The target is an SCP2 domain-containing protein from a Nitrososphaeria archaeon: MDEKIDSDQQSEPLMLYLKKKIEEYSKRPEIMEKLSGIEASVQVRPVDDKPFFLRVSGGFIEINEGELIDPLVTVIARKNDLKKLIDREADPFVYYFAGKIRVTGRVFEAAELLRILLKEIK

The starting binder is a 124-residue nanobody: QVQLVESGGGLVQAGDSLRVSCAGSGFPFRFFALGWFRQAPGKEREFVASISARGSTDYADSVRGRFTISRDNAESMMYLQMNSLKPEDTAVYYCAAGLDFGPPYIEEEDFTYWGQGTQVTVSS

The site joins a helical stretch of the target, including K19, I22, E23, S26, K27 and M32, to a strand carrying F60, I61 and I63. The nanobody's CDR1 and CDR3 loops reach across both, while CDR2 rests on target F60.

Numbering runs sequentially along each chain, with no antibody scheme, and residues belong to the binder unless marked as the target's. Every structure and outcome here is a computed prediction, not a lab measurement. Each design mutates the baseline, meaning the best design so far, and is compared with it.

## Design 1: positions 32 and 54

Q: What do F to Y at position 32 and R to G at position 54 do to affinity?

A: They sharply reduce predicted affinity. In the baseline, F32 grazes target E23 and S26, and R54 lies against target F60. Glycine removes that side chain and may loosen CDR2, but the variant has no reliable pose, and neither mutation can be singled out.

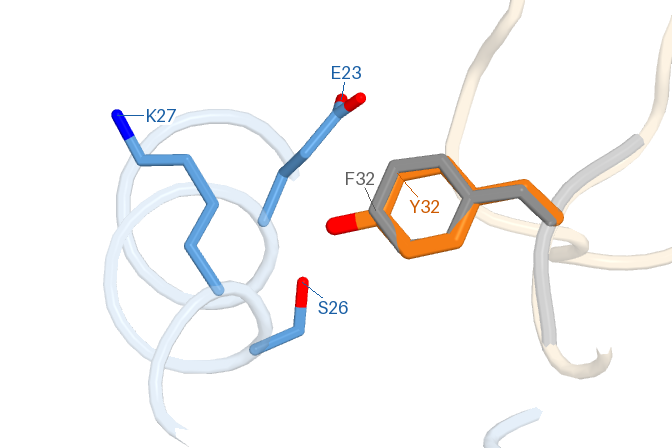
F to Y at position 32, overlaid on the earlier pose, with the old side chain gray, the new one orange, and target E23, S26 and K27 blue. Here and below, any dashes link polar atoms that lie close in one sampled model; the text goes by what most predictions agree on, which may be fewer bonds.

## Design 2: position 112

Q: Verdict on T to S at position 112?

A: Beneficial in the prediction, so S112 joins the baseline. Both side chains hydrogen-bond to target E23. Serine keeps the hydroxyl and sheds a methyl group, but the contacts don't explain the gain.

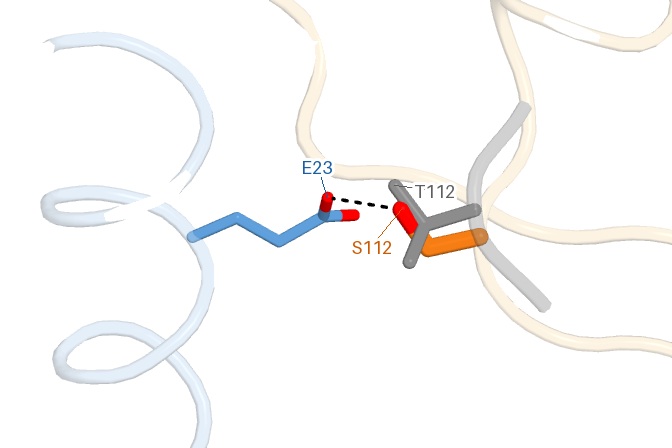
T to S at position 112, beside target E23.

## Design 3: positions 54 and 101

Q: Would you expect R to M at position 54 and F to Q at position 101 to help?

A: No, they are predicted to hinder binding badly. F101 nestles against target K19, I22, I61 and I63, and pairs backbones with that last residue. Polar glutamine probably suits this greasy patch poorly, though R54 on target F60 changes too, and no dependable pose emerges.

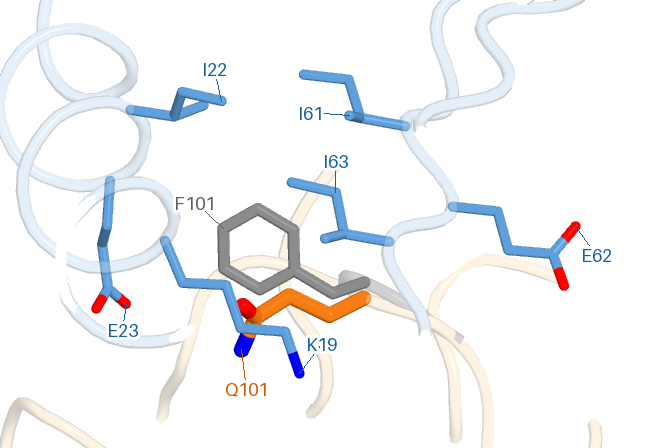
F to Q at position 101, overlaid on the earlier pose near target I22, I61 and I63.

## Design 4: positions 32 and 99

Q: How does a variant with F to W at position 32 and L to M at position 99 bind?

A: More tightly in the model, and both mutations carry forward. Where F32 rests on target S26, the larger W32 hydrogen-bonds to it and lies against target E23 and K27.

Flexible M99 keeps leucine's contacts with target I22, E23 and S26 and extends to target M32 and I61. Y113 also gains a hydrogen bond to target K27. Fuller coverage plausibly helps, with the credit going to the pair.

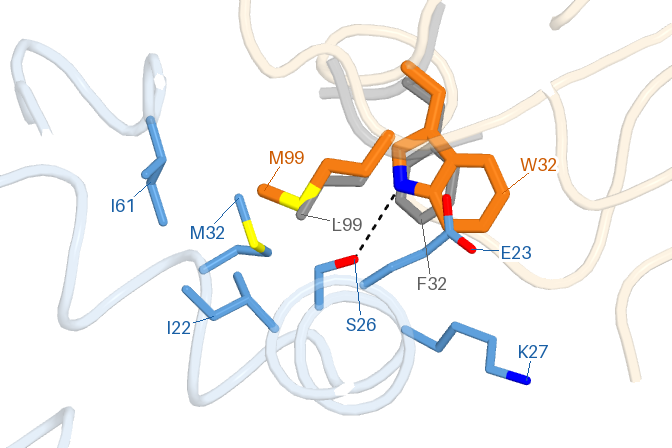
L to M at position 99 and F to W at position 32, near target E23, S26, K27 and I61.

## Design 5: position 30

Q: What does R to F at position 30 do to affinity?

A: Predicted affinity falls steeply. R30 only brushes target F60, and instead of a new ring-to-ring contact, the variant gives no trustworthy pose. So slight a contact doesn't explain the loss.

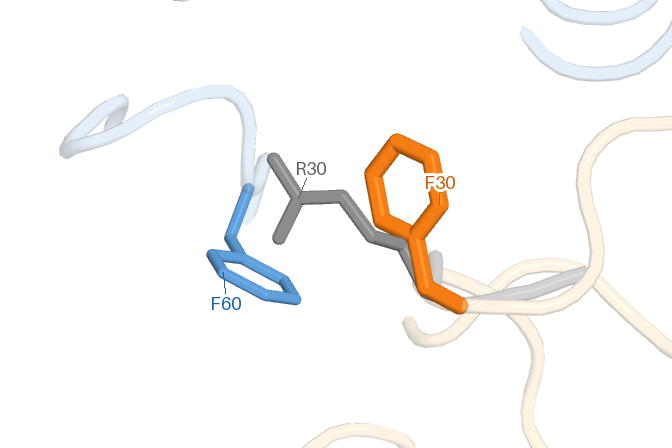
R to F at position 30, overlaid on the earlier pose near target F60.

## Design 6: position 101

Q: Verdict on F to Y at position 101?

A: Strongly detrimental to predicted binding. Y101 keeps phenylalanine's contacts and adds hydrogen bonds to the backbone of target K19 and E23. Helical backbone groups usually have partners already, so the new bonds may not repay the cost of burying a hydroxyl.

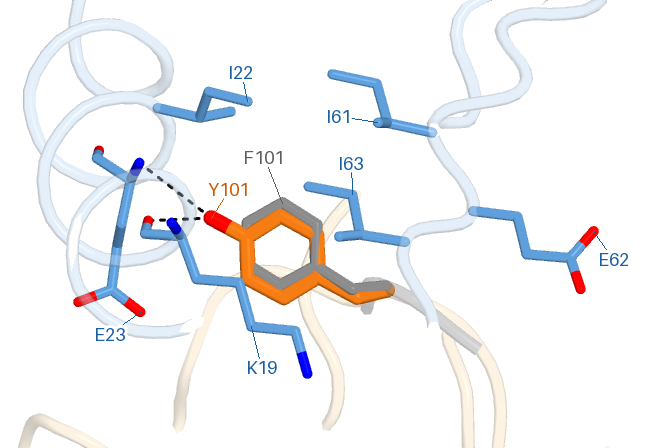
F to Y at position 101, among target K19, I22, E23 and I63.

## Design 7: positions 101 and 113

Q: Should F to Y at position 101 with Y to F at position 113 help engagement?

A: No, modelled engagement is far worse, with no convincing pose. The pair adds a hydroxyl at the target's isoleucine patch and removes the one Y113 can offer target K27. Design 6 suggests Y101 alone could account for the drop.

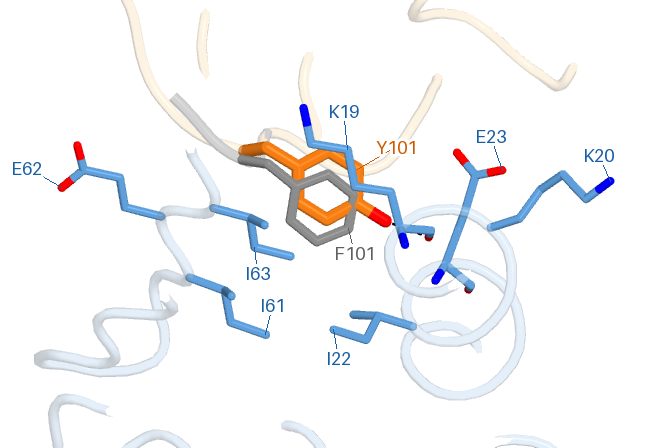
F to Y at position 101, near target K19, I22, I61 and I63.

## Design 8: positions 53 and 101

Q: How does binding compare with A to I at position 53 and F to L at position 101?

A: It is predicted to be much weaker, and the pose is uncertain. Isoleucine may crowd target F60 where little A53 fits, while leucine may underfill the patch that F101 covers. Either could be responsible.

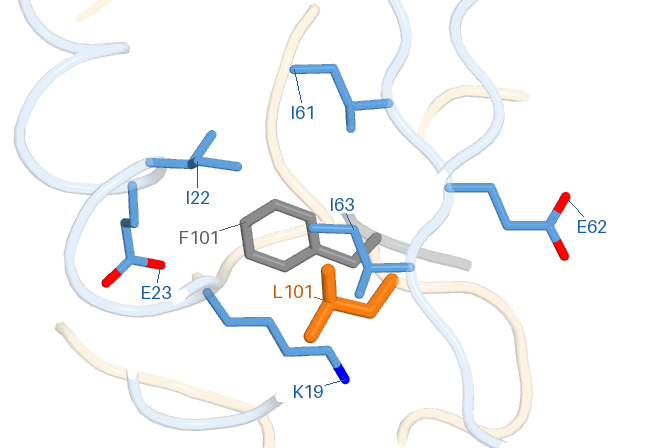
F to L at position 101, overlaid on the earlier pose near target I22, I61 and I63.

## Design 9: positions 32 and 54

Q: What happens to affinity with W to H at position 32 and R to N at position 54?

A: Computed affinity drops heavily. Both replacements are smaller, so they may fall short of W32's contacts on the target helix and R54's on target F60. Without a reliable pose, that remains a guess.

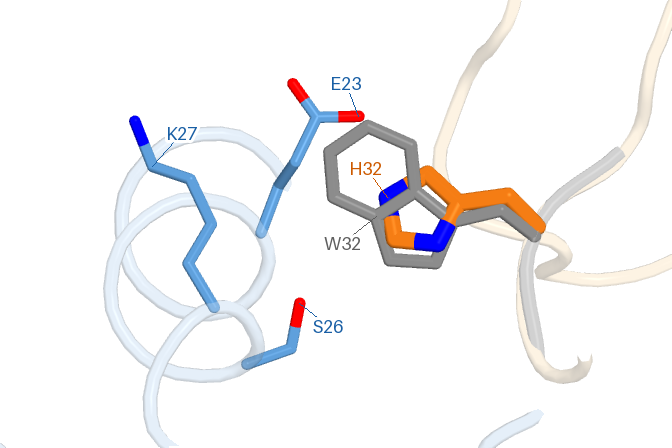
W to H at position 32, overlaid on the earlier pose near target E23, S26 and K27.

## Design 10: positions 32 and 99

Q: Verdict on W to H at position 32 and M to L at position 99?

A: Very detrimental in the model. H32 only skims target E23 and S26, losing tryptophan's packing and hydrogen bond. L99 gives up target M32 and I61, and Y113 loses its bond to target K27. The contacts gained in design 4 are undone.

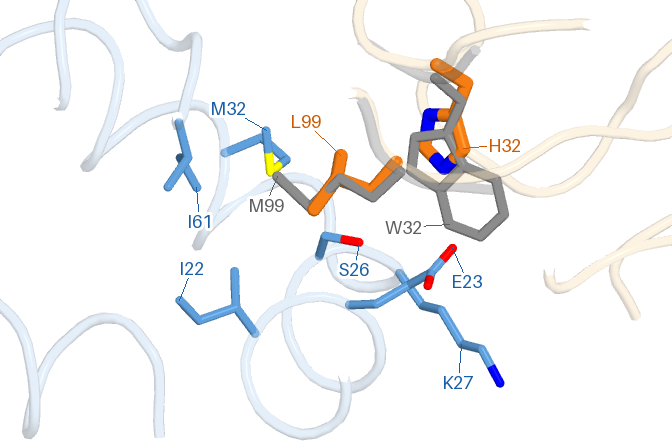
M to L at position 99 and W to H at position 32, near target E23, S26, K27 and I61.

## Design 11: positions 54 and 101

Q: Would you expect R to H at position 54 and F to L at position 101 to help?

A: No, predicted binding suffers greatly, and no pose is dependable. The mutations alter the side chains on target F60 and the isoleucine patch together. As in design 8, being hydrophobic may not suffice at 101, but leucine again isn't tested alone.

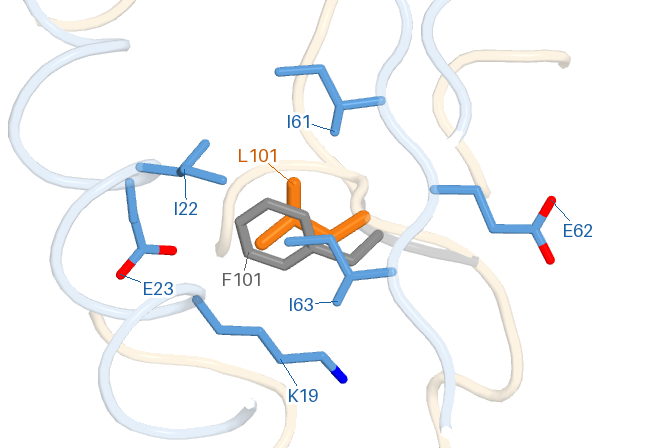
F to L at position 101, near target K19, I22, I61 and I63.

## Design 12: positions 32, 58 and 99

Q: How does a variant with W to F at position 32, D to N at position 58 and M to L at position 99 bind?

A: More weakly than the baseline, by prediction. F32 hardly reaches target E23 and S26, L99 loses target M32 and I61, and Y113's bond to target K27 disappears. Position 58 makes no lasting contact either way. The loss is milder than in design 10, hinting that phenylalanine suits position 32 better than the more polar histidine.

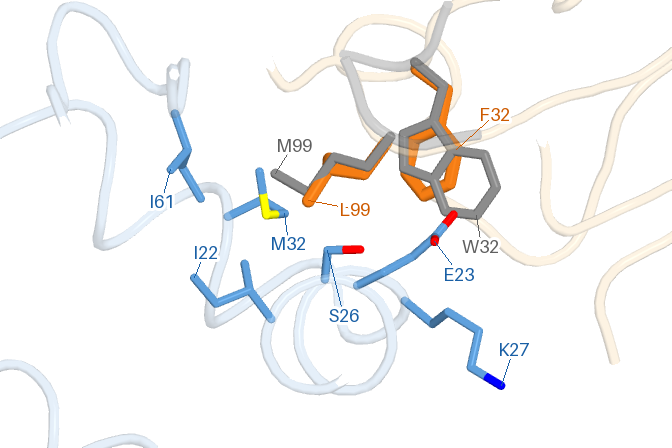
M to L at position 99 and W to F at position 32, near target E23, S26, M32 and I61.

## Design 13: positions 98, 105 and 108

Q: What do G to S at position 98, Y to M at position 105 and E to P at position 108 do to affinity?

A: They raise predicted affinity, and all three enter the baseline. G98 scarcely meets target E23, whereas S98 hydrogen-bonds to it, a natural role for a hydroxyl near a carboxylate. Positions 105 and 108 have no consistent target contact before or after, but may shape the loop, so serine can't take sole credit.

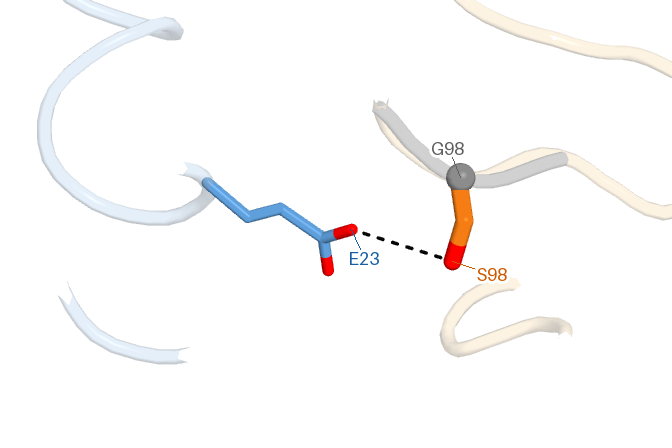
G to S at position 98, beside target E23.

## Design 14: positions 31, 98 and 112

Q: Verdict on F to L at position 31, S to R at position 98 and S to K at position 112?

A: Severely detrimental as modelled, with no credible pose. Positive charges might seem ideal beside target E23, but these long side chains may not fit where two serines bond to it. F31's ring, which covers target M32, G59 and F60, is lost too.

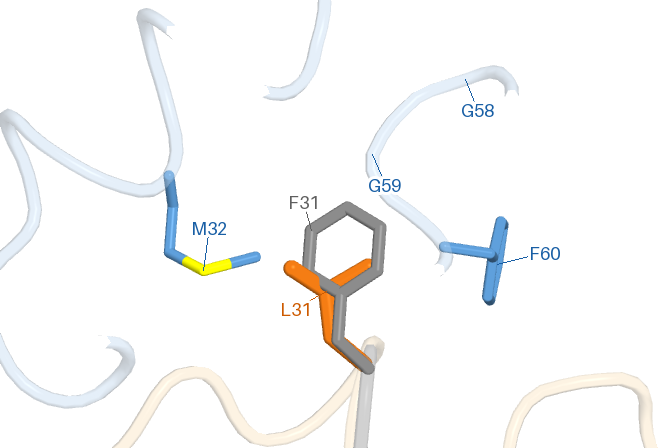
F to L at position 31, overlaid on the earlier pose near target M32, G59 and F60.

## Design 15: position 100

Q: Should D to F at position 100 help engagement?

A: No, it is expected to hinder it greatly. D100 just grazes target I61, while F100 presses against target K19, I22, E23, I61 and I63. The pose shifts, and F101 gains a backbone bond to target I61, but P28, F31 and W32 lose their packing on target S26, M32 and E23, respectively. The new ring seems to win its place at CDR1's expense.

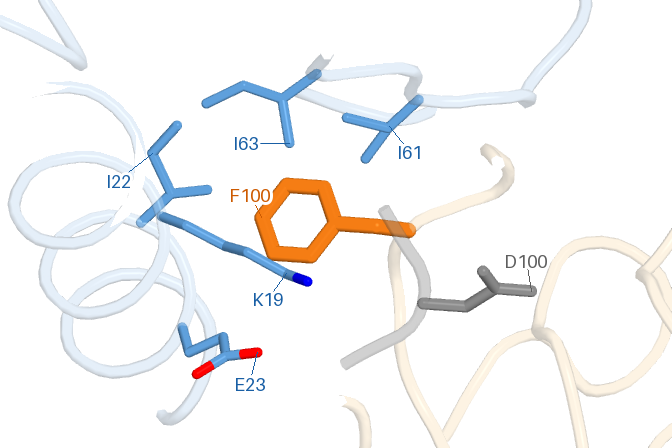
D to F at position 100, among target K19, I22, E23, I61 and I63.

## Design 16: positions 28 and 98

Q: How does binding compare with P to A at position 28 and S to K at position 98?

A: Predicted binding is about the same, so the baseline stays. A28 keeps target M32, adds target P29, and trades packing on target S26 for a backbone hydrogen bond. W32 also bonds to that backbone, while target E33 gains a salt bridge with R30 and contact with F31.

Meanwhile, K98 loses serine's bond to target E23, and M99 leaves target I22. Gains and losses appear to cancel.

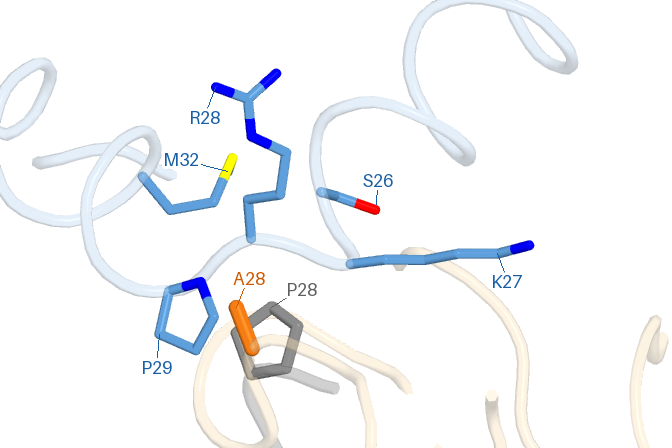
P to A at position 28, near target S26, P29 and M32.

## Design 17: positions 26 and 54

Q: What do G to W at position 26 and R to Y at position 54 do to affinity?

A: They greatly lower computed affinity. W26 only brushes target K27, as glycine does, and Y54 takes over arginine's contact with target F60. P28 loses target M32, which may signal a disturbed CDR1, but the contacts hardly explain so large a drop.

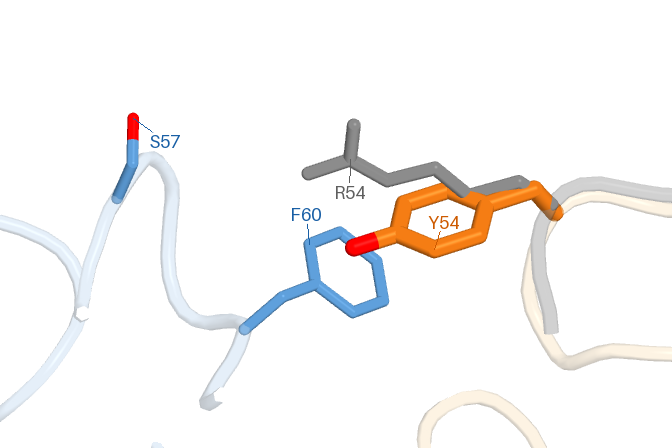
R to Y at position 54, near target S57 and F60.

## Design 18: position 101

Q: Verdict on F to Y at position 101, now that the baseline carries S98, M105 and P108?

A: Strongly detrimental in the prediction. Y101 again bonds to the backbone of target K19 and E23, and this time loses its packing on target I22. The extra hydroxyl appears unwelcome in both backgrounds.

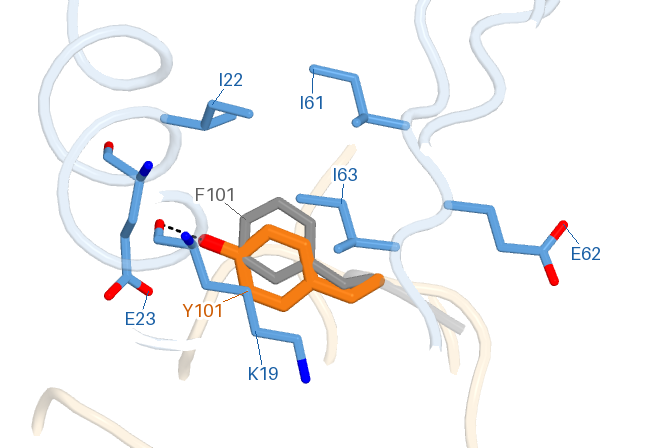
F to Y at position 101, among target K19, I22, E23 and I63.

## The best design

Design 13 is the overall best: QVQLVESGGGLVQAGDSLRVSCAGSGFPFRFWALGWFRQAPGKEREFVASISARGSTDYADSVRGRFTISRDNAESMMYLQMNSLKPEDTAVYYCAASMDFGPPMIEPEDFSYWGQGTQVTVSS

It carries W32, S98, M99, M105, P108 and S112. Its interface is confidently modelled, and its predicted binding is far better than the starting nanobody's.

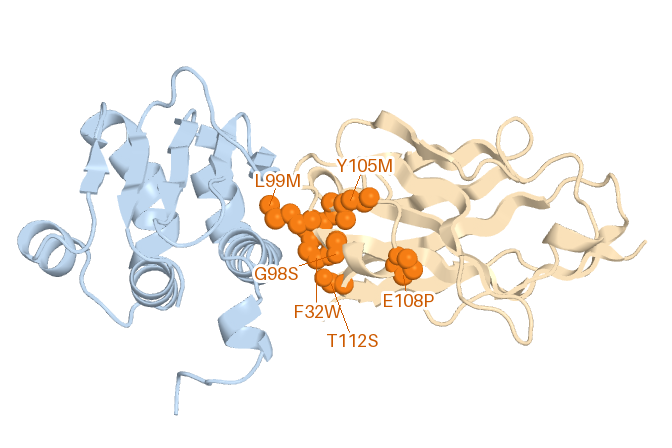
The final complex, with the target pale blue, the binder pale orange, and side chains that differ from the start as orange spheres.

## What this target wants

The predictions favor phenylalanine at 101, covering target K19, I22, I61 and I63 while its backbone pairs with the strand. Along the helix, they favor a large aromatic and a flexible hydrophobe, W32 and M99, as a pair. Around target E23, they favor small hydrogen-bonding side chains: serine at 112 and, less certainly, at 98. P28 and F31 cover target M32, A53 and R54 meet target F60, and Y113 bonds to target K27.

The clearest things to avoid, each tested alone, are tyrosine at 101 and phenylalanine at 30 or 100. Replacing R54, shrinking W32, or putting leucine or glutamine at 101 also fares poorly, though always alongside other mutations. Extra contacts alone are no guarantee: the predictions favor those that leave both CDR1 and F101 seated on the target.